# Refining a nanobody against a Sphingomonas DUF6894 protein

How can a binder cover an oily patch that is ringed by negative charge? Leucines and isoleucines offer a nonpolar surface to bury, but the nearby aspartates and glutamates are costly to strip of water unless they receive a polar partner. This site belongs to a DUF6894 family protein from Sphingomonas, possibly one domain of it. All structures and binding effects here are a prediction model's estimates, not measurements.

Target sequence: MERPPADVFFDAMPRFYIHLENGEGVLEDEVGRDCADEQAARKEAVCAGADIIADELKGGFSSVTVTLVIEDQDHVRLMQVPMTASIT

Starting nanobody: QVQLVETGGGLVQTGGSLRLSCKASGRTSGTYEMGWFRQAPGKERDFVAKIIVYLGATTYADSVKGRFTISRDNASNMVYLLMNNLKPEDTAVYYCAAAGWNGRGGDAVESYPYWGQGTQVTVSS

Here is the predicted structure of the unmutated complex.
Amino acid sequence: MERPPADVFFDAMPRFYIHLENGEGVLEDEVGRDCADEQAARKEAVCAGADIIADELKGGFSSVTVTLVIEDQDHVRLMQVPMTASIT
Amino acid sequence: QVQLVETGGGLVQTGGSLRLSCKASGRTSGTYEMGWFRQAPGKERDFVAKIIVYLGATTYADSVKGRFTISRDNASNMVYLLMNNLKPEDTAVYYCAAAGWNGRGGDAVESYPYWGQGTQVTVSS
Repeated sequence: MERPPADVFFDAMPRFYIHLENGEGVLEDEVGRDCADEQAARKEAVCAGADIIADELKGGFSSVTVTLVIEDQDHVRLMQVPMTASIT
Repeated sequence: QVQLVETGGGLVQTGGSLRLSCKASGRTSGTYEMGWFRQAPGKERDFVAKIIVYLGATTYADSVKGRFTISRDNASNMVYLLMNNLKPEDTAVYYCAAAGWNGRGGDAVESYPYWGQGTQVTVSS
């Protein structure tokens, strides 16, 4: 893969916002992060959701649901990623 | 009920560094946002920095950007504030704060239901 010259900065990576939702409320991401594309942002959201689920299950819950909401730099909703785990 | 205990405060000269620590204990699984605030004598408690625990997103007050770093160690439930290039105007009691899902974050004191007792930082000229 070729790298552009160091003095060429025509495009910044797109910025995405990843919010965390559950039945109790919403934790909003006011900062955002730069990701190569929507799929990279989705991967980051899934990783965060997985960490939440792991902590909640270890904390003694037998069912955990969290939804990751991804917005673009204009705060337009791009996707929702509902994640659920349970122990039966 | 999350419990927060700050350590690491002390006396340091201008240009020096300190690292504050905040240990969260009790019911920590419901804590999704943690931050640092400070209160100088005769002033209101002001925002310093925050971190969204699972996203790692950090926000800083303009007065500390580039000098202070907030970080979290998930394994130990510790949040740190590394303070470099300290100035006399950084002198204050520093408080750790935490919020769950219904504390919608931000840089306002009222967004955080849980607080530590504070640790004194004094920067001498």

Numbering runs sequentially along each chain, without an antibody scheme, and swaps always refer to the binder.

Initially, the binder's CDR1 places Y32 and E33 against the target's L27, with Y32 also meeting target I52 and hydrogen-bonding to E56. In CDR2, K50 forms a salt bridge with target E30, Y54 rests on the target's helix, and L55 meets target I18 and L20. CDR3's W101 covers the strands around target L20 and L27.

## Trial 1: Y32T+A57F

With Y32T+A57F, predicted binding is essentially unchanged, and the starting design stays. Threonine still reaches the target's L27 but gives up I52 and the hydrogen bond to E56. In CDR2, phenylalanine spreads over target D29, V31, G32 and R33, while binder K50 loses its salt bridge. Gains and losses may cancel.

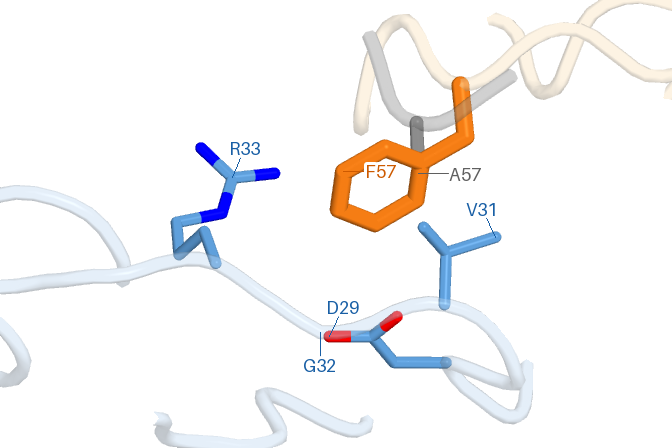
A57F beside target D29, V31, G32 and R33, with the old side chain gray, the new one orange and target residues blue. Throughout, dashed lines are the polar contacts of just the one model drawn; a bond that most other predictions lack is treated as absent in the text.

## Trial 2: Y32E+Y54F+G106L

Y32E+Y54F+G106L is predicted to bind far more weakly and is dropped. The model cannot place this binder reliably, so its contacts are unknown. The swaps remove the hydroxyls that bonded to target E56 and D55, and glutamate may be repelled by this acidic helix.

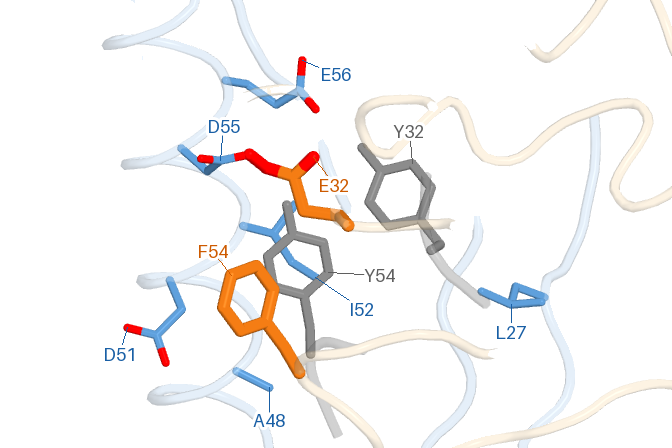
Y54F and Y32E with target L27, A48, D51, I52, D55 and E56.

## Trial 3: L55F+G106T

Computed binding goes down with L55F+G106T, so neither swap is kept. Again the pose is uncertain. The binder's L55 sat against target I18 and L20, where a rigid ring may fit less well, but the CDR3 threonine could also be responsible.

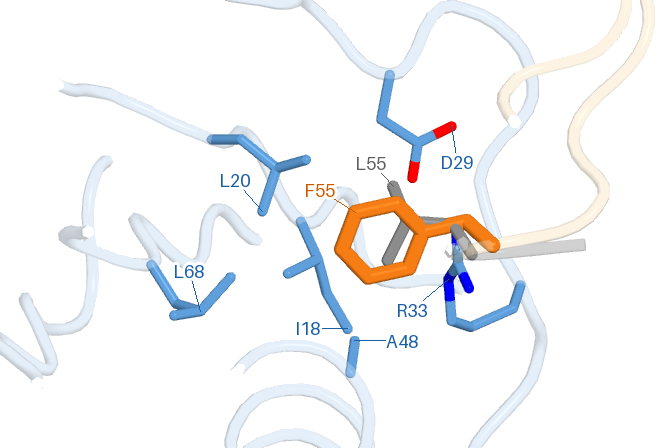
L55F among target I18, L20, D29, R33, A48 and L68.

## Trial 4: E33P+L55Y

For E33P+L55Y, predicted affinity is much lower, and the pair is discarded. No dependable pose emerges. Tyrosine might crowd the target's I18 and L20, while proline removes a backbone NH and could distort the end of CDR1.

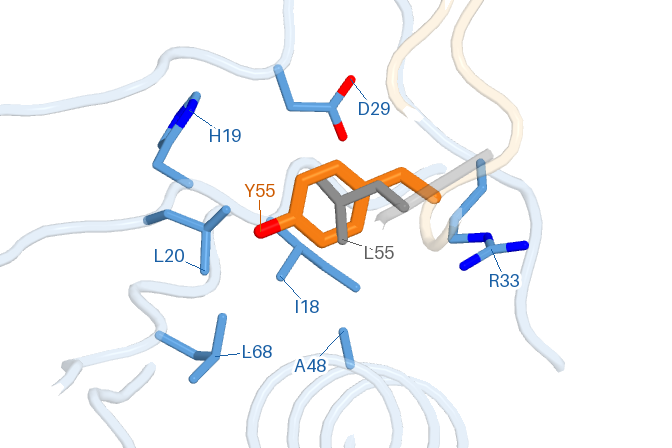
L55Y near target I18, L20, D29, R33 and A48.

## Trial 5: E33V+W101L

E33V+W101L is expected to be a stronger binder and becomes the best design so far. Valine keeps the contact with the target's L27 without bringing a carboxylate to that nonpolar side chain. Leucine retains target L20, N22 and L27 while releasing E21 and V66, and binder Y32 now reaches target L20. Compact hydrophobic groups may seat better here, though neither swap is tested alone.

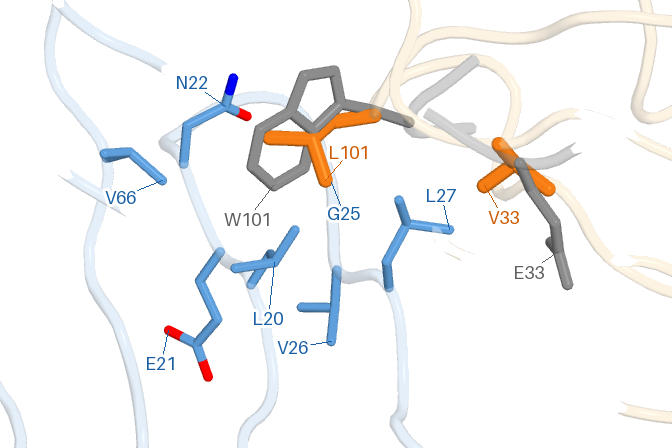
W101L and E33V against target L20, E21, N22, L27 and V66.

## Trial 6: Y32R+N102K

Predicted binding is weaker with Y32R+N102K, which is set aside. Arginine forms salt bridges with target D55 and E56 but leaves L20. In CDR3, lysine touches target E24 much as asparagine did. Elsewhere, binder R27 loses target F61, binder G30 loses its backbone hydrogen bond to target E56, and the K50 salt bridge disappears. The new charge pairs apparently cannot repay these losses.

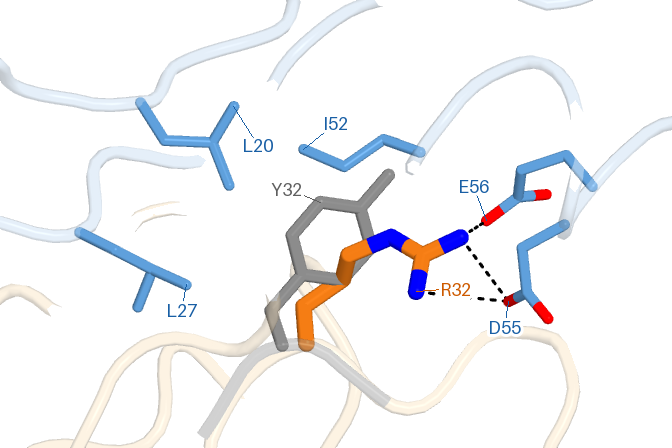
Y32R with target L20, L27, I52, D55 and E56.

## Trial 7: Y32I+Y54N+N102S

Y32I+Y54N+N102S also has lower predicted affinity than the best design so far and is not retained. Isoleucine only grazes target L20, I52 and E56, and serine largely withdraws from E24. Asparagine preserves the hydrogen bond to target D55, but with less surface to lay on the helix. Binder R27, G30 and K50 again lose their partners. Shrinking both tyrosines plausibly loosens the fit.

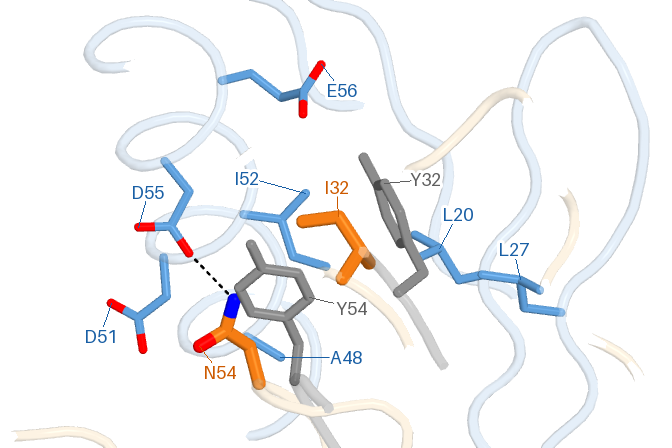
Y54N and Y32I near target L20, D51, I52, D55 and E56.

## Trial 8: S29A+A57S+N102S

Computed binding goes up with S29A+A57S+N102S, making this the best design so far. The binder's A57 scarcely met the target, whereas serine hydrogen-bonds to the target's D29 and R33. A hydroxyl can both donate and accept, which suits this mixed-charge spot. The other swaps lighten contact with target E56 and E24, and binder R27 and G30 lose their contacts. S57 is the likeliest contributor, although its effect is not isolated.

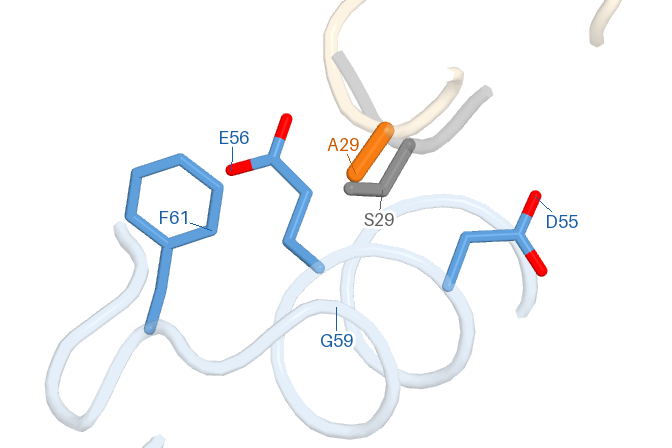
S29A beside target D55, E56, G59 and F61.

## Trial 9: Y54A+G103Y+D107R

Y54A+G103Y+D107R is expected to be a much weaker binder and goes no further. Alanine reaches target A48 and I52 but abandons D51 and D55, and binder Y32 slips off target L20. The new CDR3 tyrosine finds no lasting partner. Arginine replaces a repulsion from target E30 with a salt bridge, but any benefit seems outweighed.

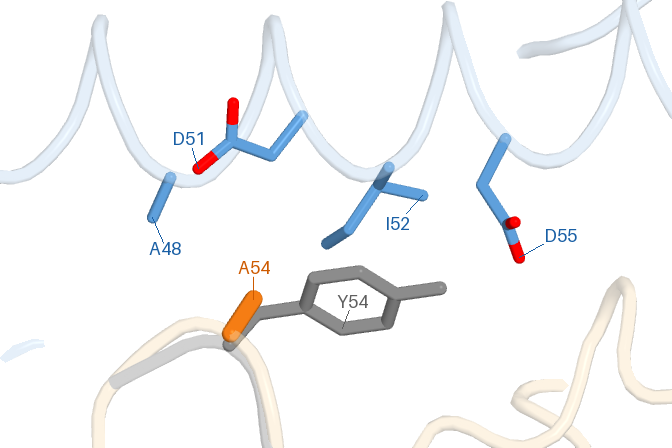
Y54A with target A48, D51, I52 and D55.

## Trial 10: V33L+Y54K+G105D

With V33L+Y54K+G105D, predicted affinity is lower, so the best design so far stands. Leucine meets target L27 as valine did. Lysine lies along the helix and pairs with target D55, but binder L55 loses target L20. The CDR3 aspartate adds negative charge near an acidic target without gaining a partner. A flexible lysine may replace a flat ring poorly.

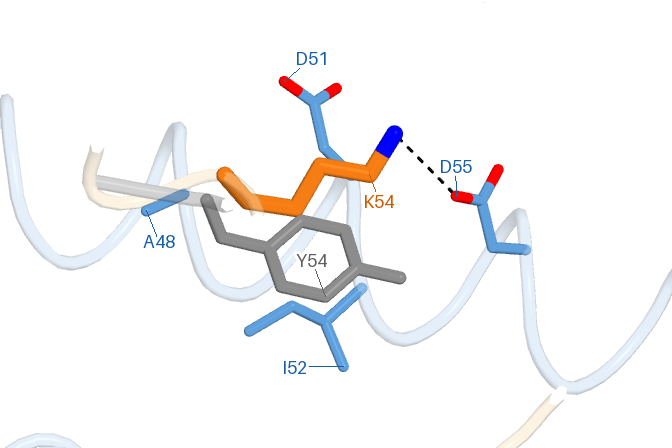
Y54K alongside target A48, D51, I52 and D55.

## Trial 11: A29S+Y54F+S102R

The variant A29S+Y54F+S102R is predicted to bind more weakly and is left behind. Restoring the CDR1 serine changes little locally. Phenylalanine covers the same helix residues as tyrosine but cannot hydrogen-bond to target D55, and binder Y32 loses target L20. Arginine gains a salt bridge to target E24, probably worth little on an exposed loop.

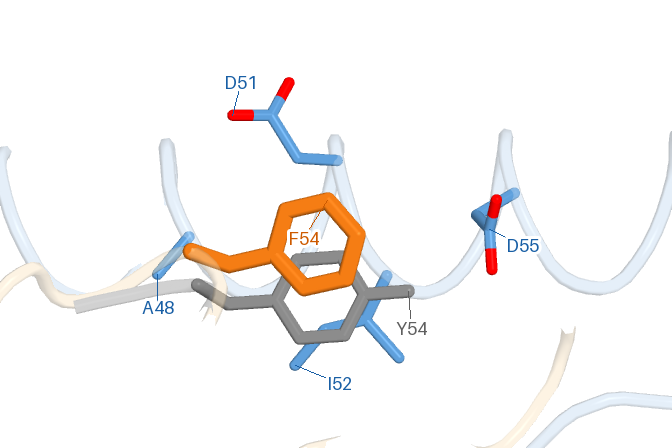
Y54F against target A48, D51, I52 and D55.

## Trial 12: T58A+G106S+D107R

Predicted binding is stronger with T58A+G106S+D107R, now the best design so far. The binder's D107 sat close to the like-charged target E30, and arginine turns that repulsion into a salt bridge. Binder I52 also gains contact with target D29. Alanine only brushes target V31, and serine stays clear of the target. The charge reversal, here with Y54 intact, is the most plausible explanation.

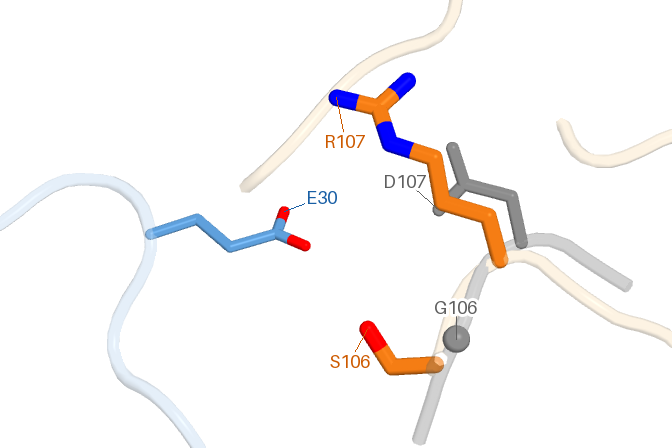
D107R and G106S near target E30.

## Trial 13: Y54A+G103Y

Computed binding goes down sharply with Y54A+G103Y, and the pair is rejected. The CDR3 tyrosine now touches target L27, but alanine again forfeits target D51 and the hydrogen bond to D55. The new contact apparently does not make up for the uncovered helix.

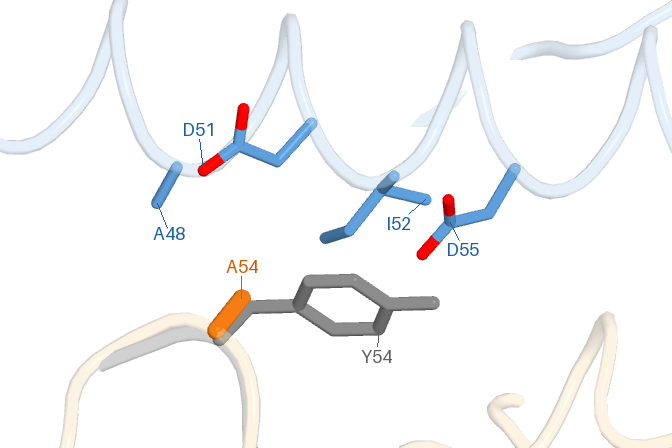
Y54A facing target A48, D51, I52 and D55.

## Trial 14: V53L+S111A

Predicted affinity is lower for V53L+S111A, so both swaps are dropped. Neither the CDR2 nor the CDR3 position holds onto the target, before or after. The contacts do not explain this result.

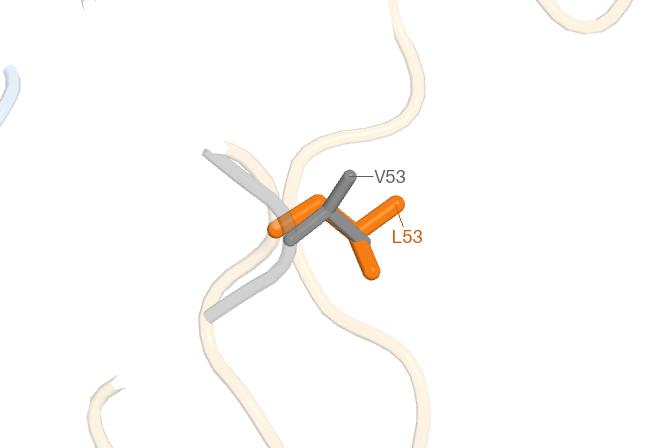
V53L, with no target residue close enough to draw.

## Trial 15: S57Y+S102H

S57Y+S102H is predicted to bind much more weakly and is not adopted. Tyrosine keeps the hydrogen bond to target D29 and adds contact with V31, but no longer bonds to R33. Histidine hydrogen-bonds to target E24. Meanwhile, binder I52 loses target D29, and binder R107 loses its salt bridge. The larger side chains may shift the loops away from better interactions.

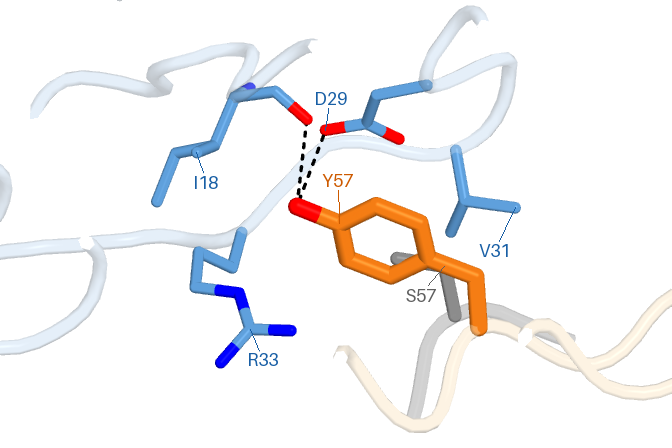
S57Y among target I18, D29, V31 and R33.

## Trial 16: Y54A+A99G+G103Y

With Y54A+A99G+G103Y, predicted affinity is about the same, and the best design so far stays. Alanine still gives up target D51 and D55, but Y103 now lies along target E24, G25 and V26. Binder L101 also reaches target V26, and binder S102 forms a backbone-to-backbone hydrogen bond with it. Only A99G distinguishes this variant from trial 13. The glycine makes no lasting contact itself, so it may free CDR3 to settle along the strand and offset the loss at the helix.

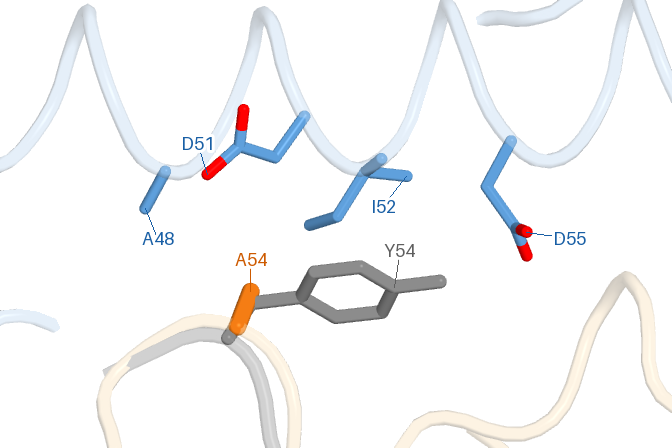
Y54A next to target A48, D51, I52 and D55.

## The resulting design

The overall best comes from trial 12 and carries S29A+E33V+A57S+T58A+W101L+N102S+G106S+D107R. It has a confidently modelled interface and is predicted to bind far more tightly than the starting nanobody.

Final sequence: QVQLVETGGGLVQTGGSLRLSCKASGRTAGTYVMGWFRQAPGKERDFVAKIIVYLGSATYADSVKGRFTISRDNASNMVYLLMNNLKPEDTAVYYCAAAGLSGRGSRAVESYPYWGQGTQVTVSS

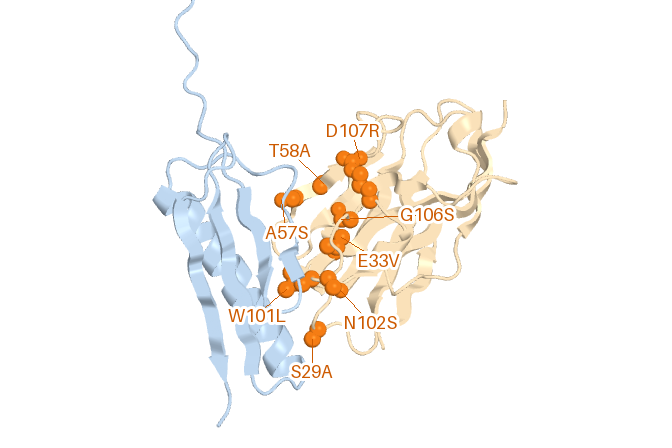
The final complex, with the target pale blue, the binder pale orange and side chains that differ from the start as orange spheres.

## What this target wants

The predictions favor compact aliphatic side chains over the target's nonpolar patch: binder V33 on L27, binder L55 on I18 and L20, and binder L101 on L20 and L27. Along the helix, they favor the binder's Y32 and Y54, whose rings cover target I52 while their hydroxyls bond to target E56 and D55. At the charged rim, they favor a small hydroxyl at binder position 57 for target D29 and R33, and positive K50 and R107 for target E30.

The modelled results argue against aromatic rings at binder position 55, acidic side chains facing the target's carboxylates, and enlarging position 102 just to reach target E24. Variants that replace either tyrosine at best break even, and only when they gain contact elsewhere. Since the swaps come in groups, these preferences remain inferences, and any new salt bridge should be weighed against the contacts it displaces.